Scientist: How does a binder cover a surface where nonpolar and aromatic side chains lie among charges and exposed backbone? It has to bury the greasy parts without stranding the polar ones. Here that surface belongs to a BLUF domain-containing protein from Brevundimonas, and the design is a 74-residue minibinder.

The target sequence is: MSIEQLVYVSTSTVPLTTPLHVADIMEVSSRNNSELGITGALTYSGDQFIQILEAQTEALDWLMDRLHHDPRHDDINVLDRMTIRERAFPEWSMLFPTQTPATRTIVAKLVADRRRHAPAYRQALLTMVREFRRSAGGYAPR

The starting binder is: MKFLYRGKVEIWLENKKTGKKKLKFKKTLKEKLTDEDLEEVIFRLLATFIVAARSYPGYRVKMILEVERVEEEQ

This is the structural model for those sequences.
């Protein structure tokens, strides 16, 4: 039984012009993740979401098939998918990390270059995951 | 003239039946934030707050955001 980490970008088909619009998307994602035993984090840049998901392969395959039919997401691009030894966000169905100016720049670049798979791109992904994990540190579960 | 800020945010859950409080999230924003940075932080925190309020029906959700103006470097 292996755990994978999948990172993807998608475009919201609903304008993200109010906190309510963003909250609606985050809530659906968090509920779906909880039901499937998926942990992870979600953030956005403009109208584009970037999500980090951690689960068994079968759960991720099922979710990705479902996402391609979800009318709230468009232009889905998987940025990375790899086997991991330990979940980065084990206590979070969906962490909504605070972005600093530095992490905002990294997220914006990952979103802008989402169709490119240069070697430096993976280092940016790892940096983003590490920074979001710091945002989850220090929490009591639940 | 540009304003710069530092901030701190916490989100607490209080069990409505027992009164027991739990810190769910804490982040100190040590980078100097511009007006635009602060606006974006507040926007994202409101979305997080709405999701938290919906996700924990047996709890009272409290968000505490502290912001202070800081001096520009000369």
């Amino acid at each position: 039984m292996s755990i994978e980490q999948l990172v993807y970008v998608s475009t919201s088909t609903v304008p993200l012009t109010t906190p309510l619009h963003v909250a609606d998307i985050m809530e659906v994602s968090s509920r779906n993740n909880s039901e499937l035993g998926i942990t992870g984090a979600l953030t956005y840049s403009g109208d584009q979401f970037i999500q980090i998901l951690e689960a068994q392969t079968e759960a991720l395959d099922w979710l990705m098939d479902r996402l391609h039919h979800d009318p709230r997401h468009d232009d889905i691009n998987v940025l990375d998918r790899m086997t991991i030894r330990e979940r980065a966000f084990p206590e979070w169905s969906m962490l909504f990390p605070t972005q600093t100016p530095a992490t905002r720049t990294i997220v914006a670049k990952l979103v802008a270059d989402r169709r490119r798979h240069a070697p430096a791109y993976r280092q940016a992904l790892l940096t983003m995951v590490r920074e979001f994990r710091r945002s989850a540190g220090g929490y009591a579960p639940r | 003239m540009k304003f710069l800020y530092r901030g701190k945010v916490e989100i607490w859950l209080e069990n409505k039946k027992t009164g027991k409080k739990k810190l769910k999230f804490k982040k100190t924003l040590k980078e100097k934030l511009t007006d635009e940075d602060l606006e974006e932080v507040i926007f994202r925190l409101l979305a997080t707050f709405i999701v938290a309020a919906r996700s924990y029906p047996g709890y009272r959700v409290k968000m505490i955001l502290e912001v202070e103006r800081v001096e520009e470097e000369q």

Colleague: All structures and outcomes here are computed, so calling a binder stronger or weaker describes a modelled interface that no experiment has checked. The starting design uses mainly its first helix, with some help from its second strand, to reach target residues including P19, V22, E27, Y44 and R104. Each candidate adds a mutation to the baseline, the best design so far, and is compared with it.

Scientist: What happens with R54V, in the binder's first helix?

Colleague: It is predicted to be harmful. R54 forms salt bridges with the target's D24 and E27, and with valine the complex cannot be modelled reliably. A short, neutral side chain presumably leaves this acidic patch without a partner.

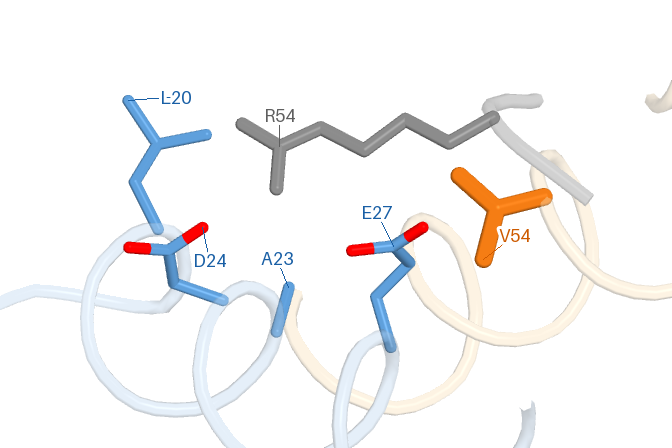
R54V is shown near target L20, A23, D24 and E27, with the old side chain gray, the new one orange and target residues blue. Dashes in these pictures mark polar contacts in a single prediction; the text follows the consensus of the predictions, so the two can differ.

Scientist: And K22V, on the second strand?

Colleague: Computed binding is about unchanged, so the baseline stays. K22 rests against the target's P141, whereas valine only grazes it, which suggests that this contact contributes little.

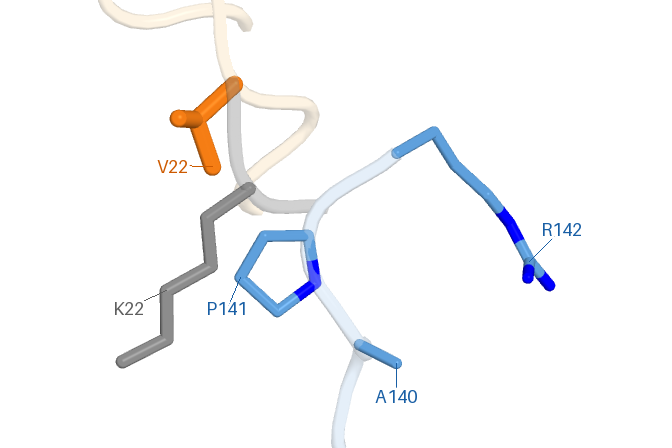
K22V is shown beside target A140, P141 and R142.

Scientist: How does the same swap fare nearby, as K24V?

Colleague: That candidate underperforms in silico. K24 only brushes the target's Y139, yet the valine version has no dependable placement on the target. So faint a contact doesn't explain the loss.

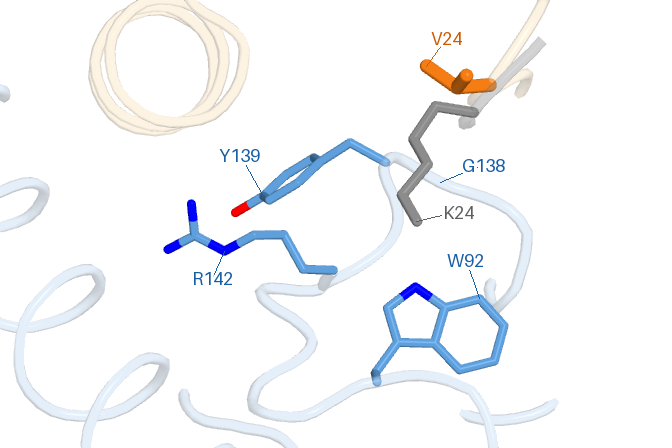
K24V appears with target W92, G138, Y139 and R142.

Scientist: What about reversing a charge in the helix with D37K?

Colleague: It is expected to be a weaker binder. D37 lies against the target's P101 and pairs with its R104, while the mutant has no convincing bound arrangement. Lysine probably turns an attraction to that arginine into repulsion.

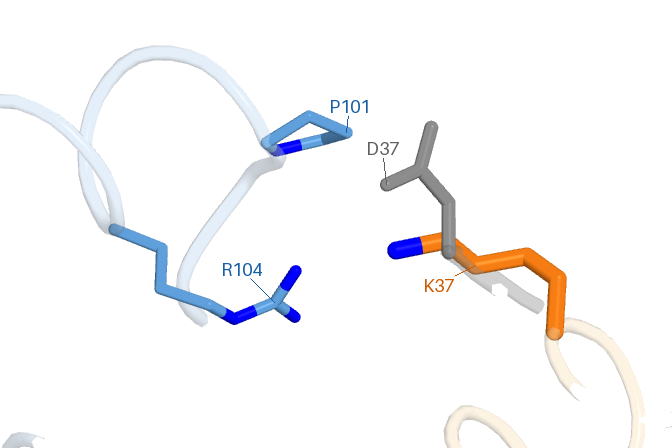
D37K is shown with target P101 and R104.

Scientist: What does A47V do, further along the helix?

Colleague: Computed binding goes up sharply, and this becomes the baseline. Alanine touches the target's P19 and V22; valine keeps those and also reaches F96, probably filling a nonpolar space more completely.

The interface shifts elsewhere too. Binder K24 gains a backbone-to-backbone hydrogen bond with target A140, though it comes near the like-charged R142, and binder F25 settles against target T98. Binder L33 leaves target P101, and binder E40 loses its salt bridge to target R104. The benefit may therefore extend beyond local packing.

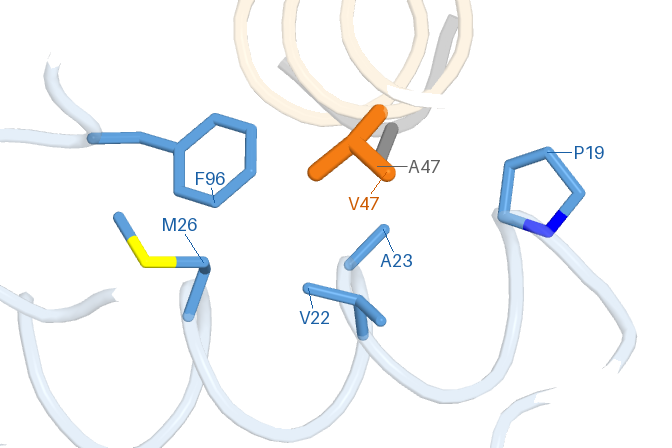
A47V appears among target P19, V22, A23, M26 and F96.

Scientist: With V47 in place, how does L23Y on the strand fare?

Colleague: It is predicted to be very damaging. Either side chain barely meets the target's A140, but the binder loses the K24 backbone bond and the F25 packing. Its E40 regains target R104, its Y56 meets target P141, and its K24 leaves target R142, evidently without compensating. Tyrosine may disturb how the strand sits.

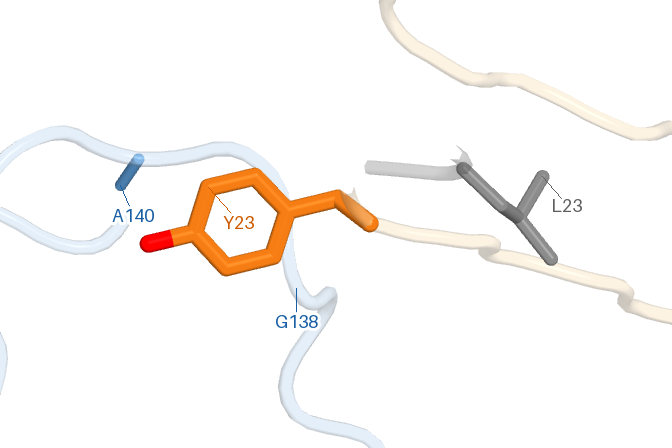
L23Y is shown near target G138 and A140.

Scientist: And E40M in the helix?

Colleague: Computed binding goes down steeply. In this baseline E40 hydrogen-bonds to the target's Y44, which methionine hardly touches, and binder V51 also loses contact with target M26. The tyrosine seems to need a good hydrogen-bond acceptor here, and methionine is a poor one.

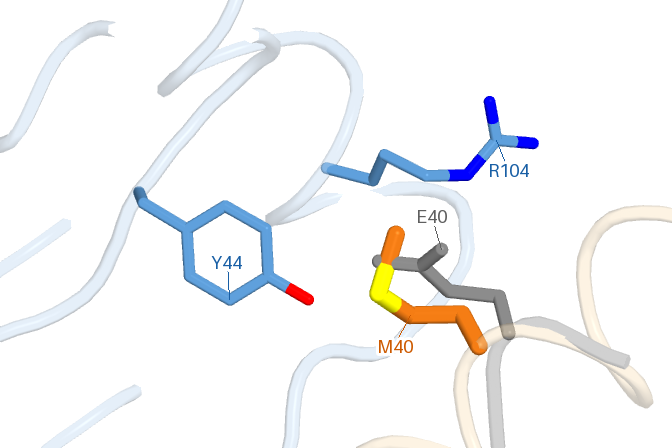
E40M appears beside target Y44 and R104.

Scientist: What comes of A52I, in the same helix?

Colleague: It is predicted to be advantageous, and it joins V47 in the baseline. Alanine has no lasting target contact, while isoleucine just reaches the target's Y139. Binder K24 also no longer sits close to target R142. Extra nonpolar contact and less repulsion could both help, though these small changes make a tentative explanation.

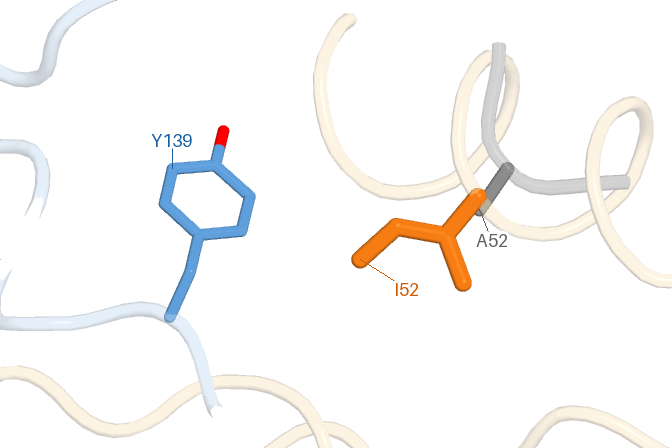
A52I is shown with target Y139.

Scientist: Back on the strand, what about K26Q?

Colleague: It is predicted to be harmless, with no gain to carry forward. Lysine and glutamine make the same backbone hydrogen bond to the target's G138. That bond uses no side-chain atoms, which is probably why the swap matters so little.

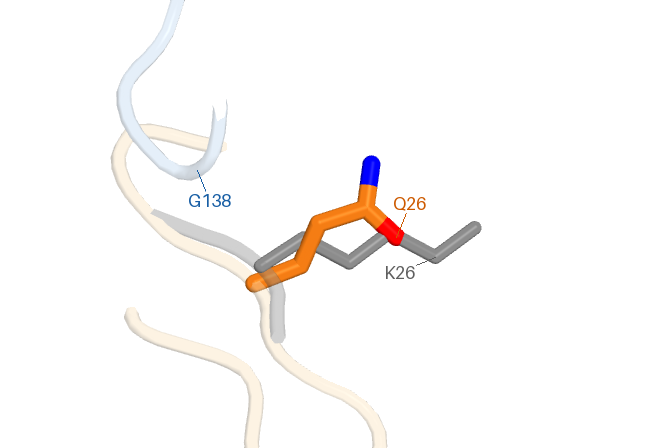
K26Q appears next to target G138.

Scientist: How does the helix take R44V?

Colleague: The candidate is expected to be a weaker binder. R44 hydrogen-bonds to the target's T43 and the backbone of Y44, while lying against Y44 and F96. Valine touches target F96 and T98 but makes none of those bonds. Binder F43 also shifts from target T17 to V22, and binder R54 loses a bond to the backbone of target A23. Packing alone apparently cannot replace arginine's polar end.

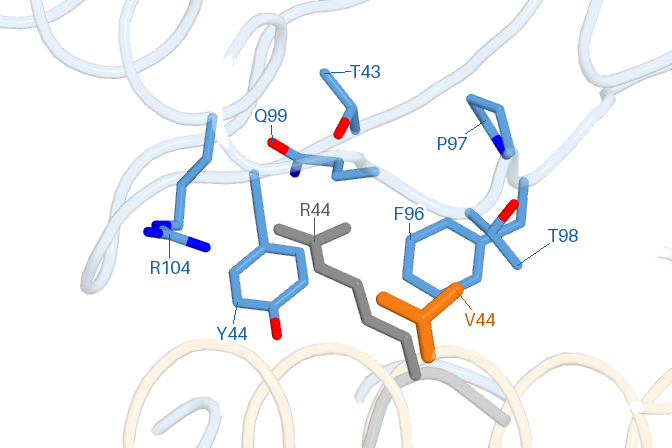
R44V is shown among target residues including T43, Y44, F96 and T98.

Scientist: What if position 54 gets a polar side chain, with R54N?

Colleague: It underperforms badly in silico. Arginine bonds to the backbone of target A23 and pairs with D24 and E27; with asparagine, no trustworthy complex emerges. Taken with the valine candidate, this suggests that the site needs reach, positive charge or both.

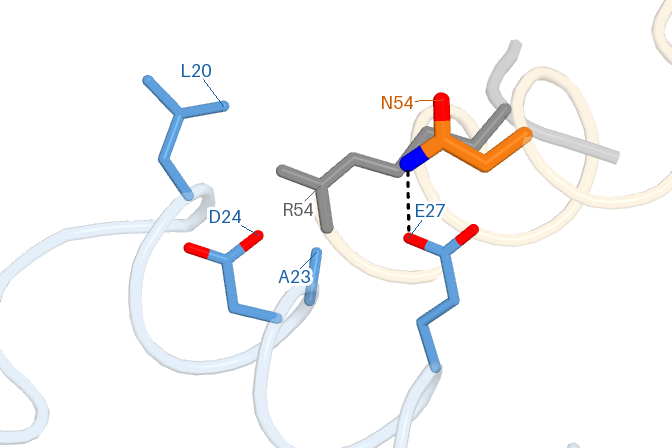
R54N appears with target L20, A23, D24 and E27.

Scientist: And V51K, one helical turn back?

Colleague: That is predicted to be very harmful. V51 nestles against the target's A23 and M26, and the lysine version cannot be placed with confidence. Burying a charge against those nonpolar side chains is the likely cost.

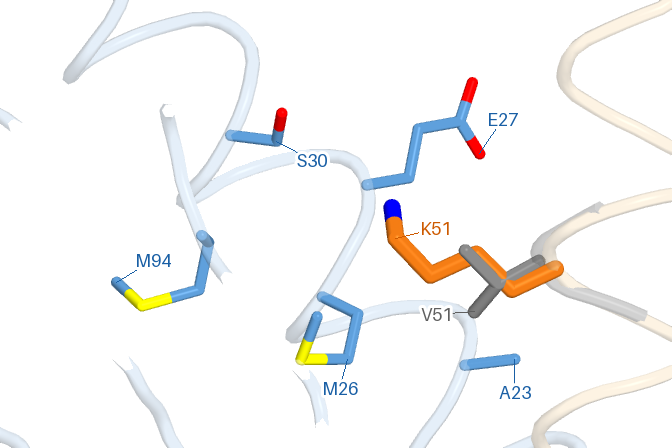
V51K is laid onto the earlier design's pose, near target A23, M26, E27, S30 and M94.

Scientist: What does K27L do on the strand?

Colleague: It is predicted to be tolerated, and the baseline keeps lysine. Leucine sits against the target's T98, which K27 only skims, but binder F25 loses its own contact there. One contact seems simply to replace another.

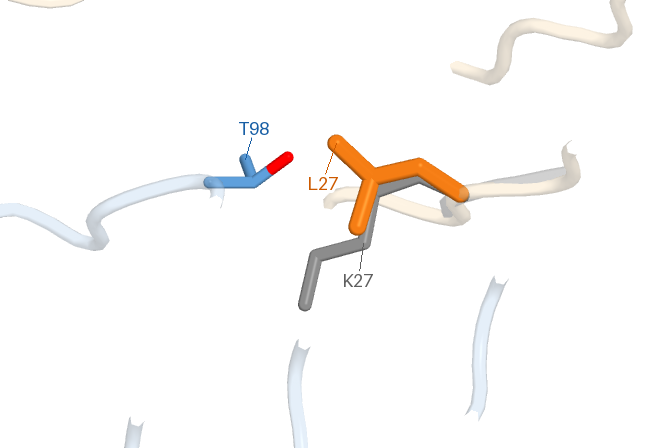
K27L is shown beside target T98.

Scientist: How about exchanging rings in the helix with F43H?

Colleague: Computed binding goes down. Phenylalanine lies across the target's T17, T18, P19 and Y44. Histidine keeps all but T18 and adds hydrogen bonds to Y44 and the backbone of target L16 and T17. Those bonds may not repay the cost of taking a polar ring out of water and giving up nonpolar surface.

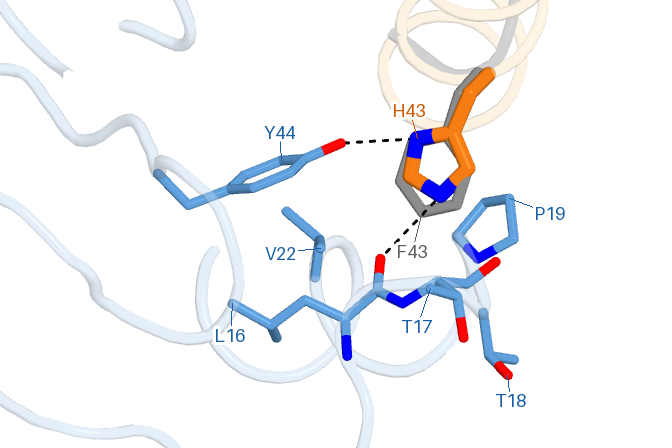
F43H appears among target L16, T17, T18, P19, V22 and Y44.

Scientist: And K30T, on the second strand?

Colleague: It outperforms the baseline in silico and is kept alongside V47 and I52. Neither lysine nor threonine holds a steady contact with the target. However, the target's R104 changes its salt-bridge partner from binder D37 to E31. Threonine suits strands and might help position its neighbour, but the contacts don't establish a cause.

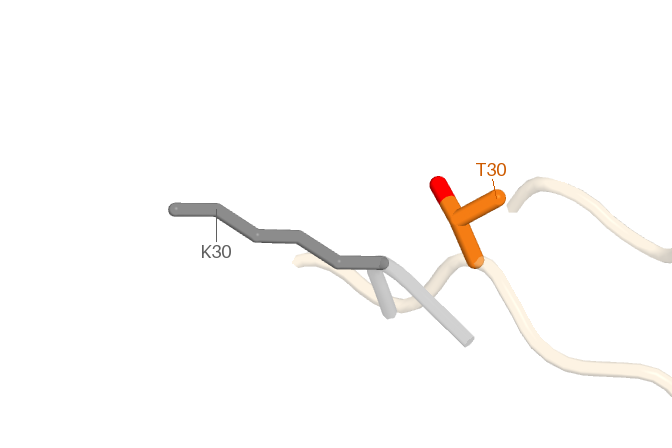
K30T is shown with no target residue close enough to draw.

Scientist: What happens with a large aromatic in the helix, V51W?

Colleague: It is predicted to be damaging. Tryptophan keeps the contact with target M26 and reaches M94, but gives up A23, and binder R54 loses its bond to that alanine's backbone. The bulky ring may nudge the helix away. Together with the lysine result, this points to a compact, nonpolar residue.

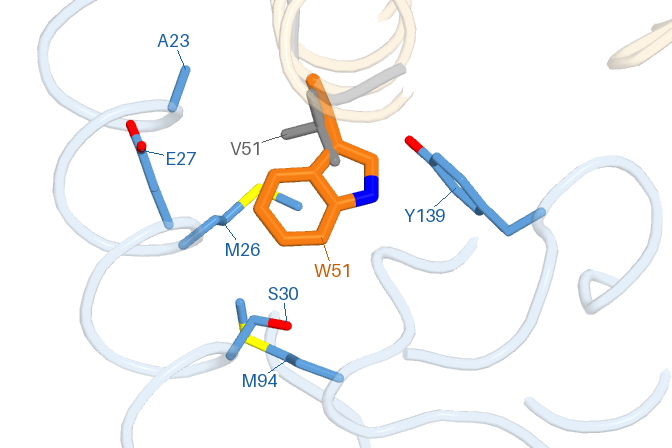
V51W appears with target residues including A23, M26, M94 and Y139.

Scientist: And an aromatic at another helix position, R44F?

Colleague: This is expected to be a much weaker binder. Phenylalanine keeps arginine's packing against target Y44, F96 and Q99 and adds R104, but loses the hydrogen bonds to T43 and the Y44 backbone. Binder E40 also gives up its bond to Y44 and takes over from binder E31 at R104, while binder K27 leaves target T98. As with valine, the missing polar network is the likely problem.

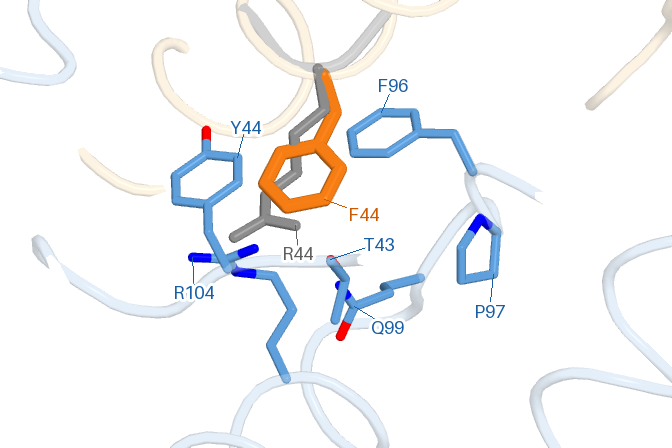
R44F is shown among target T43, Y44, F96, P97, Q99 and R104.

Scientist: What does one more carbon do, in V47I?

Colleague: Computed binding holds about level, so valine stays. Isoleucine keeps the target's P19, V22 and F96 and adds Y44. Meanwhile, binder E31 loses target P101 and R104, binder E40 meets R104, and binder R44 leaves target Q99 and presses against the like-charged R104. These changes may offset the extra packing.

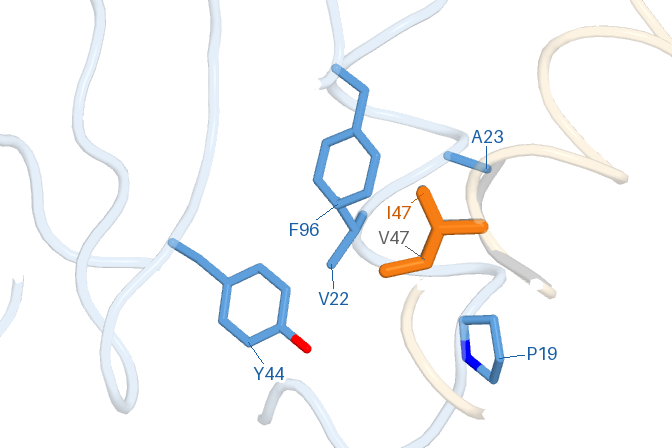
V47I appears among target P19, V22, A23, Y44 and F96.

Scientist: Which design comes out best overall?

Colleague: The one carrying A47V, A52I and K30T, which is expected to be a far stronger binder than the start and has a confidently modelled interface.

Its sequence is: MKFLYRGKVEIWLENKKTGKKKLKFKKTLTEKLTDEDLEEVIFRLLVTFIVIARSYPGYRVKMILEVERVEEEQ

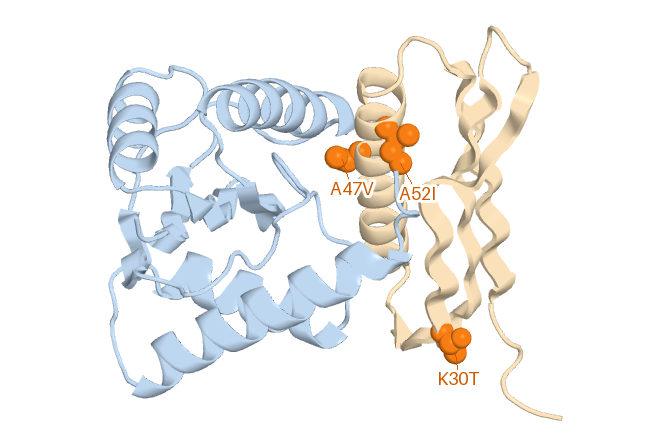
The whole final complex shows the target in pale blue and the binder in pale orange, with side chains that differ from the start as orange spheres.

Scientist: So what does this target want from a binder?

Colleague: The predictions favor a helix with a nonpolar face, made of F43, L46, V47, I50 and V51, covering the target around P19, V22, A23, M26 and F96. Binder position 47 suits valine or isoleucine, 43 prefers phenylalanine to histidine, and 51 prefers something compact and greasy. L46 and I50 are supported by their contacts alone.

Around that face, they favor specific polar partners: binder E40 for target Y44, binder R44 for target T43 and the Y44 backbone, and binder R54 for target D24 and E27. The binder's second strand adds backbone bonds to target G138 and A140 and tolerates the swaps tried at 22, 26 and 27. Its I52 and T30 help for less certain reasons.

In the binder, the predictions argue against trading those polar partners for nonpolar ones, putting a short neutral residue at 54, placing charge or bulk at 51, or reversing the charge at 37. They also disfavor tyrosine at 23 and valine at 24, even though the residues being replaced scarcely touch the target in those comparisons.